# Mutating a minibinder against a bacterial PDZ domain-containing protein

A binder for the PDZ domain-containing protein of Tenuibacillus multivorans faces a chemically mixed surface, with aromatic side chains lying among charged and polar ones. It must cover greasy groups without cutting polar groups off from their partners. All structures and binding effects here were computed, and experiments might disagree.

Target sequence: MAFGTYQFMTNLKRVLEDGEDLRPTFWKSWLGFSHSSVRVEKGSKVRGIKEGTPAEKAGIDKGDVITGVNGKQVESFQDLERMITTSEVGEILTLTIDRNGTEGDVRCETVPYPVEYRKKVEW

Starting binder, 93 residues: GKIIITESSDGNEAELVFSDEDGELEIDVILIDSDTVQVNYYDADSGDFIETLFYSVPDNAKSAKDIALLIVKKFRSEGVDLDVEIIADDSDD

Backbone model:
């Protein structure tokens, strides 16, 4: 049996998607990257970047660890997600990043969070 | 195929890495509140974020690992042969 990234993802989504799509609609802002605190001491590591977004334009890379937003320390996924999604659309956020042990600041302007509905799943 | 599940130290996040002889797929599972789990899907070759989907939290799930194991269970119930390895995240200092 051969696996491709697309085919496995499609099958996984099919296995999980047996209901109405109900995504949160109350988050305001987004930069276009996903992140995770798995294997991260402090901060949240960039996992992926969506094409055409402020994060891509700003040169944020997979593997960057976000340790601060506007001078406030980021401890975890929840800190970073809250700081970004509750900011005002069009607000310029200064992200402190650690890239391969080198710390620096990157400025990003937020865009609206994609409006989606949460999916109900029979687990 | 083989799936490696790594859970964060607080139990709110899990990384699933699925691999086969032909490639890899990465998935994040995040318990974002008591009702909602976020699942991020990634292209394993480029690392590009493909999309984020939000799902209801199943009854009795206490951690992101619990969700990851339910995903494995569903795949196995459809006949997918998966070897599973679970790794504890021990990088907090």

Mutations always refer to the binder. Each design was built on, and compared with, the best so far, called the working design.

## Y41Q and S56W

Tyr41, in strand 4, packed against target Leu12, while Ser56, in strand 5, made a backbone hydrogen bond to target Trp123. Replacing both was predicted to impair binding severely. No reliable complex emerged, so lost packing and added bulk could not be told apart as causes.

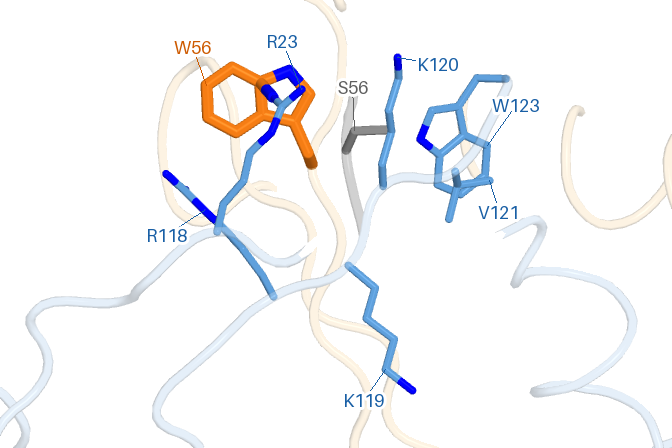
S56W near target Val121 and Trp123, with the old side chain gray, the new one orange and target residues blue. The close-ups each come from a single predicted structure, whose polar contacts are dashed; the description keeps to bonds found in a majority of the models.

## Q38L

Gln38, in strand 4, only grazed target Trp27, Phe77 and Glu81. With leucine there, predicted affinity increased. Leu38 rested against Trp27, suggesting that this aromatic patch prefers a hydrocarbon to an amide. This became the working design.

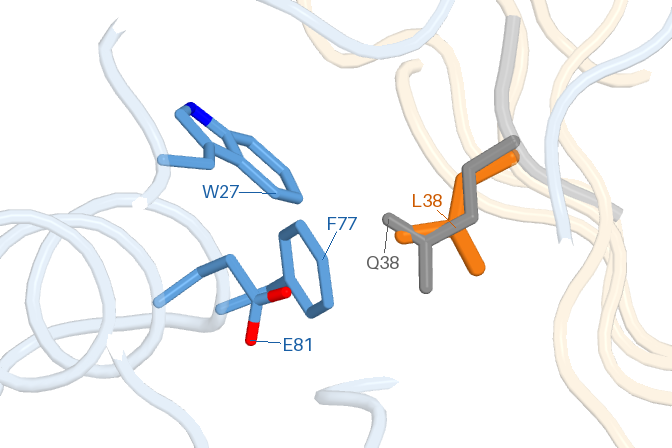
Q38L beside target Trp27, Phe77 and Glu81.

## Y55F

Tyr55, in strand 5, lay against target Leu16, Lys119 and Val121. Removing its hydroxyl reduced predicted binding. Phe55 touched Val121 and Trp123, and binder Ile50 lost a backbone hydrogen bond to target Lys50, perhaps reflecting a shifted pose. Tyrosine stayed.

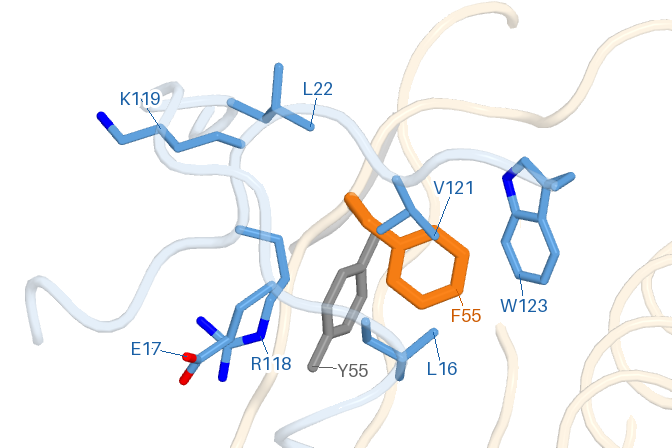
Y55F among target Leu16, Lys119, Val121 and Trp123.

## T6I and Y55F

Thr6, in strand 1, touched target Val38 and hydrogen-bonded to Arg39. Its mutation accompanied the same change at Tyr55. The pair was predicted to bind worse and was dropped. Ile6 kept the packing but could not form the hydrogen bond, although Y55F alone might explain the decline.

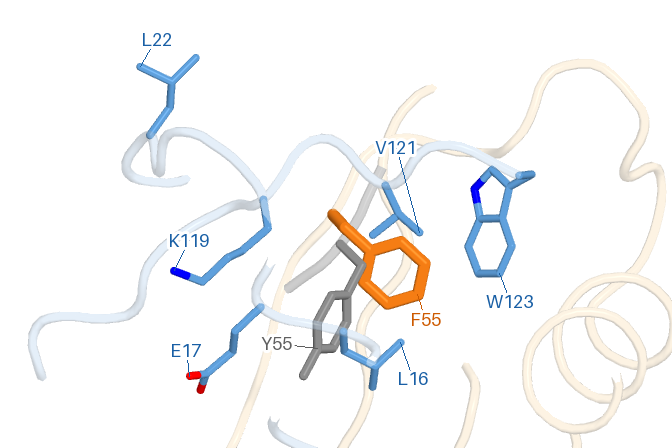
Y55F near target Leu16, Val121 and Trp123.

## I32M and F49W

Ile32, in strand 3, contacted target Pro24, Trp27, Phe77 and Gln78; loop residue Phe49 covered target Ser34 and Gly48 through Lys50. Together the mutations were predicted to improve binding, and both were kept. Met32 reached target Glu81 and Arg82, while Trp49 extended to Trp30, Gly32 and Phe33. Either the flexible chain or the broader ring may have filled the surface better.

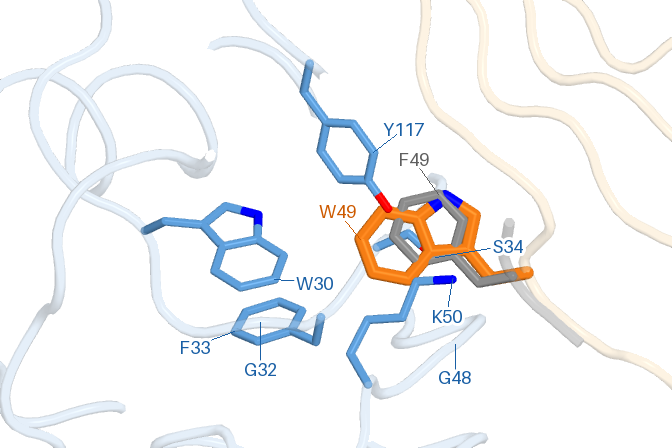
F49W against target Trp30, Gly32, Phe33 and Ser34.

## E13R, L25I and E78D

Glu13, in strand 2, hydrogen-bonded to target Ser36 and Ser37. Leu25, in strand 3, packed against target Thr5, Phe8 and Met9, and Glu78, in the helix, formed a salt bridge with target Arg14. Predicted affinity decreased sharply, leaving no trustworthy pose. Replacing a hydrogen-bond acceptor with a long cation was a plausible cause, but it was not isolated.

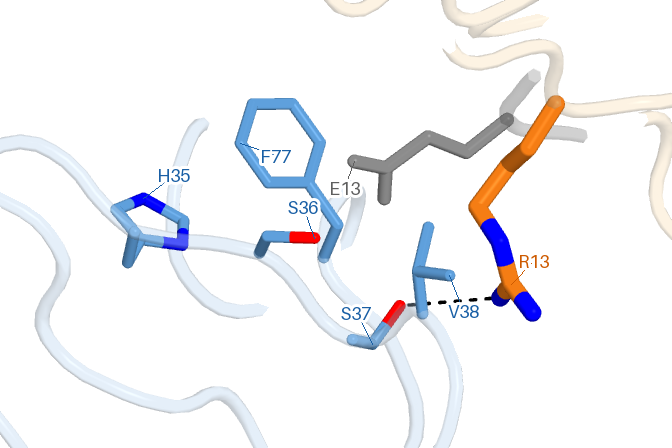
E13R near target Ser36, Ser37 and Val38.

## L38P and F75Y

Leu38 now contacted target Trp27, Phe77 and Glu81, and helical Phe75 met target Phe8, Leu12 and Val15. This design was predicted to bind much worse. Pro38 retained only Trp27, and Tyr75 only Phe8. Proline may have disturbed the strand, or the hydroxyl may have suited its nonpolar surroundings poorly.

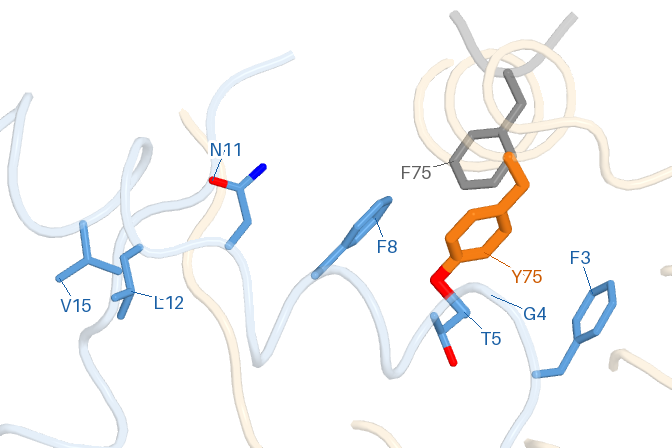
F75Y near target Phe8, Leu12 and Val15.

## L38F and S46V

Leu38, on the same aromatic patch, was mutated along with Ser46, a loop residue that brushed target Lys62. Predicted binding was greatly reduced, and the complex could not be modelled with confidence. Phenylalanine may have been too bulky, though valine could also have strained the loop.

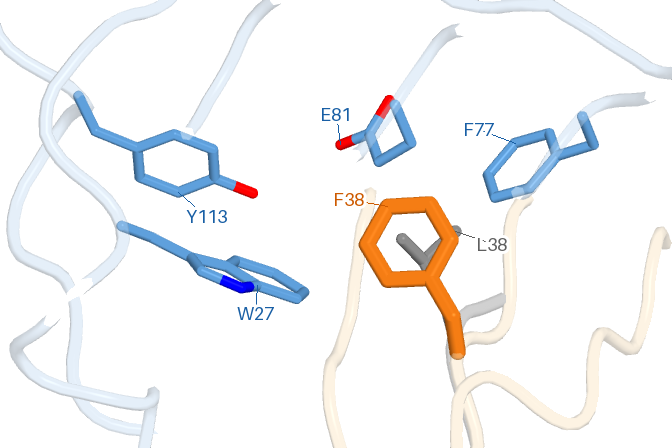
L38F beside target Trp27, Phe77 and Glu81.

## D22E, I30N and L53Q

Asp22, in a loop, and Leu53, in strand 5, had no lasting target contacts; Ile30, in strand 3, touched target Phe77 and Gln78. Predicted binding was improved, and all three mutations entered the working design. Glu22 hydrogen-bonded to the target backbone at Phe3 and Gly4, Asn30 to Gln78, and Gln53 to the Lys119 backbone. These new polar links probably helped, in unknown proportions.

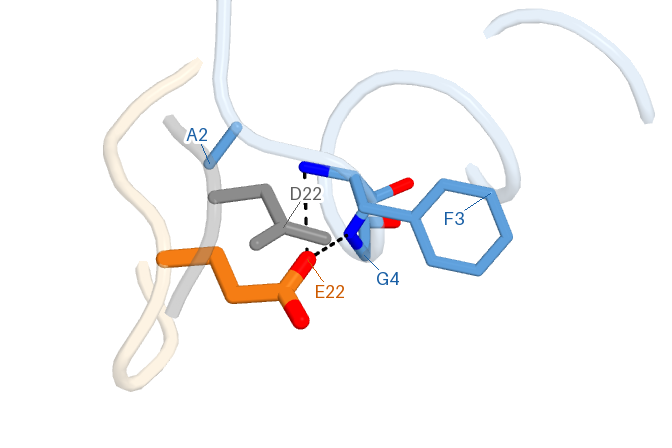
D22E beside target Ala2, Phe3 and Gly4.

## I50L

Ile50, in strand 5, rested on target Met9. Its isomer left predicted binding essentially unchanged. Leu50 also reached target Met1, but binder Leu25 lost packing, so gains and losses may have cancelled. Isoleucine was retained.

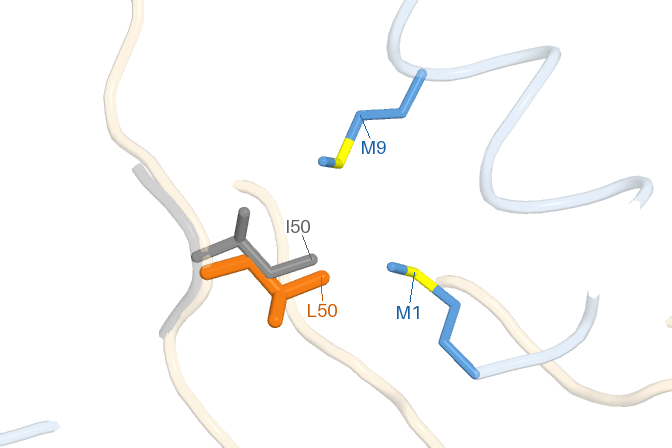
I50L with target Met1 and Met9.

## Q53K and S56E

In strand 5, Gln53 bonded to the backbone of target Lys119, and Ser56 paired backbone to backbone with target Val121. Introducing charges at both was predicted to impair binding. Lys53 sat near the like charge of Lys119, and Glu56 lost the Val121 pairing. Either effect could have been responsible.

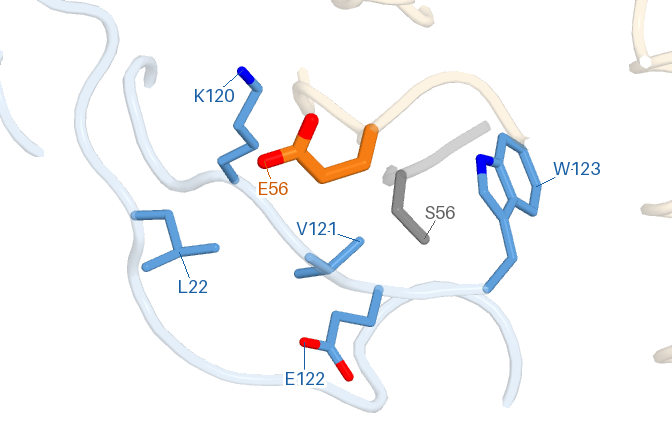
S56E near target Lys120, Val121, Glu122 and Trp123.

## T36L

Thr36, in strand 4, leaned on target Lys120. With leucine, predicted affinity decreased steeply. Leu36 met target Phe26 instead, while binder Asp35 lost its backbone bond to Lys120 and binder Leu38 left target Trp27. The larger side chain apparently disturbed its neighbours' fit.

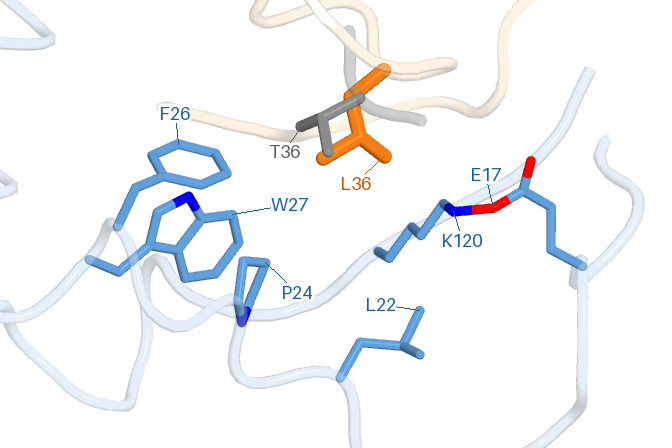
T36L among target Phe26, Trp27 and Lys120.

## E22M and E78I

Loop residue Glu22 bonded to the target backbone at Phe3 and Gly4, and helical Glu78 paired with target Arg14. The double mutant was predicted to bind better and became the working design. Met22 touched only target Ala2, and Ile78 scarcely reached Phe8, which did not explain the gain. New contacts elsewhere, including binder Val37 against target Trp123, may have contributed.

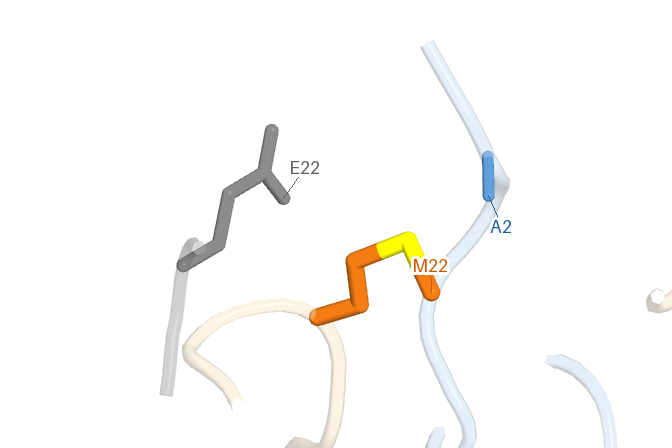
E22M near target Ala2, with the old binder superimposed on the new pose.

## E51D

Glu51, in strand 5, formed a salt bridge with target Lys13. Shortening it reduced predicted binding. Asp51 lost the bridge and only skimmed target Tyr117, suggesting that the charge needed glutamate's reach.

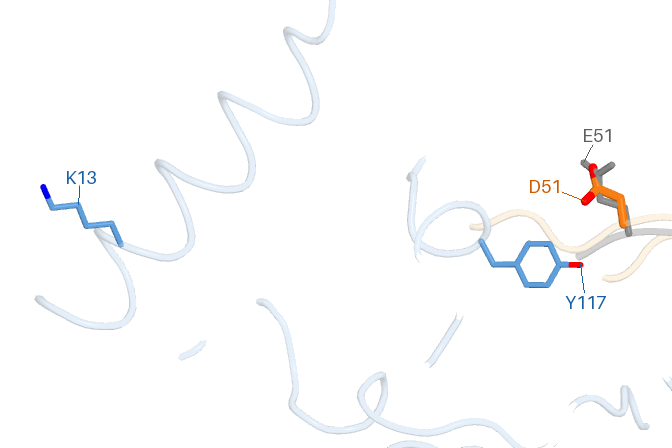
E51D with target Lys13 and Tyr117.

## Y55F in the updated background

Tyr55 by now packed against target Val121 and Trp123. Phenylalanine was again predicted to impair binding. It kept both contacts, though binder Thr36 and Val37 lost packing nearby. Why the hydroxyl mattered remained unclear.

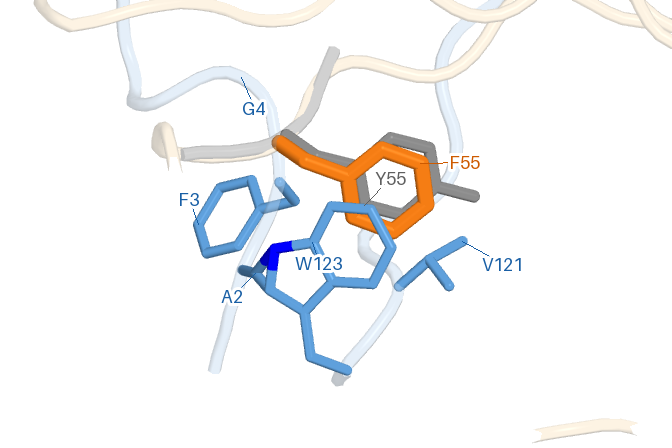
Y55F near target Val121 and Trp123, with the old binder superimposed on the new pose.

## D28L

Asp28, in strand 3, lay at the fringe of target His35, Ser36, Val38 and Phe77. Leucine was predicted to bind far worse. It packed against Ser36, placing hydrocarbon in a polar region where aspartate had earlier paired with target Arg47. Even lightly touching, the carboxylate may have been useful.

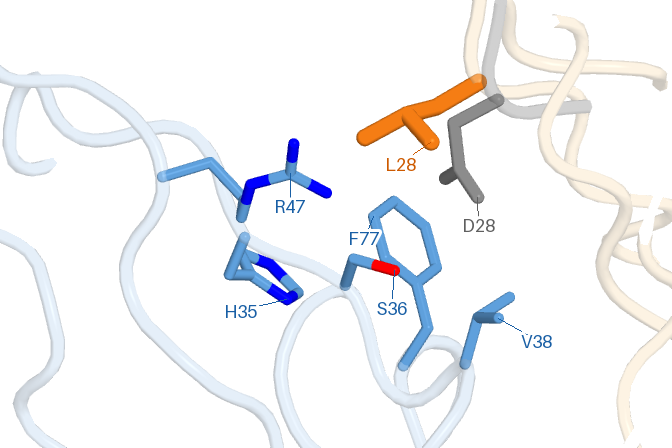
D28L among target His35, Ser36, Val38 and Arg47.

## Y41F and Y55F

Tyr41, in strand 4, touched target Met9, and Tyr55 touched target Val121 and Trp123. Without their hydroxyls, predicted affinity decreased. Phe55 kept its partners, whereas Phe41 had no stable contact. Since Y55F was unfavorable alone, the effect of Y41F was uncertain.

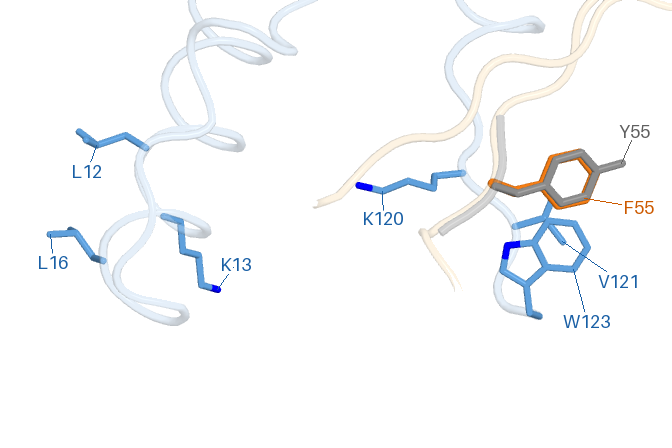
Y55F near target Val121 and Trp123.

## T6I and D28N

Thr6 still hydrogen-bonded to target Arg39, and Asp28 still bordered target Ser36. Mutating both reduced predicted binding. Asn28 gained a hydrogen bond to Ser36, but Ile6 lost the one to Arg39. That loss, or removing a negative charge near the target's arginines, may have outweighed the gain.

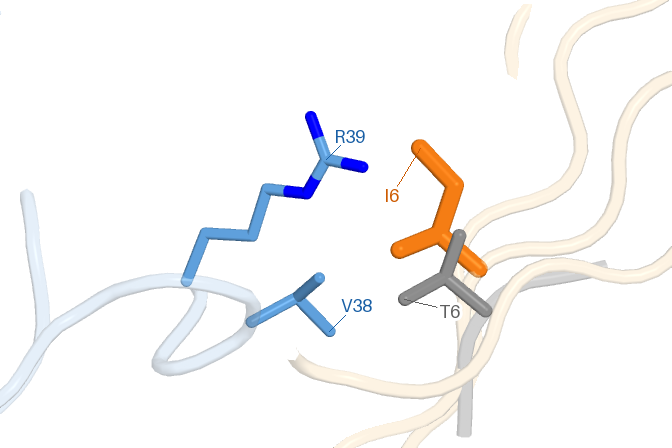
T6I beside target Val38 and Arg39.

## The final design and the target's preferences

The best design carried Q38L, I32M, F49W, I30N, L53Q, D22M (by way of glutamate) and E78I. It was predicted to bind far better than the starting binder, with a confidently modelled interface.

Final binder: GKIIITESSDGNEAELVFSDEMGELEIDVNLMDSDTVLVNYYDADSGDWIETQFYSVPDNAKSAKDIALLIVKKFRSIGVDLDVEIIADDSDD

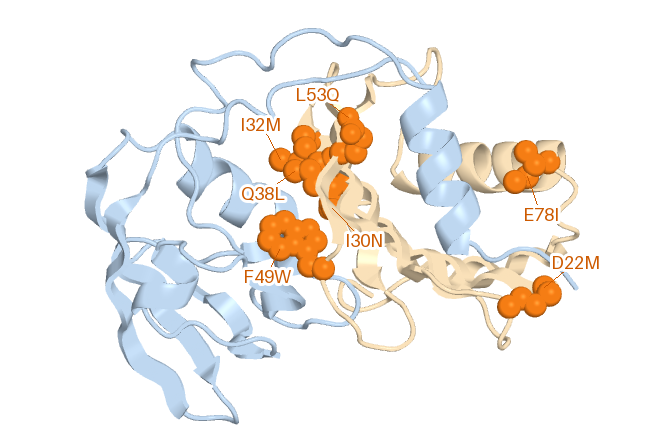
The final complex, with the target pale blue, the binder pale orange and side chains that differ from the start as orange spheres.

The predictions favor nonpolar side chains of fitting size: binder Leu38 and Met32 on target Trp27 and Phe77, Trp49 over target Gly32 through Ser34, and Leu25 and Phe75 along the target helix bearing Thr5, Phe8 and Met9. Position 50 accepts isoleucine or leucine. Target Trp123 is cradled by binder Tyr55, Pro58 and the helix, while binder Phe54 and Ser56 pair with the Val121 backbone.

They also favor polar groups that reach their partners: binder Glu51 to target Lys13, Glu13 to Ser36 and Ser37, Thr6 to Arg39, and Asn30 to Gln78. Support for the last three, as for Met32, Trp49, Leu25 and Phe75, comes only from combined mutations.

The clearest changes to avoid, according to the predictions, are leucine at binder position 28 or 36, aspartate at 51 and phenylalanine at 55. Proline or phenylalanine at 38, a positive charge at 13 or 53, and tryptophan or glutamate at 56 are also suspect, though none was tested alone.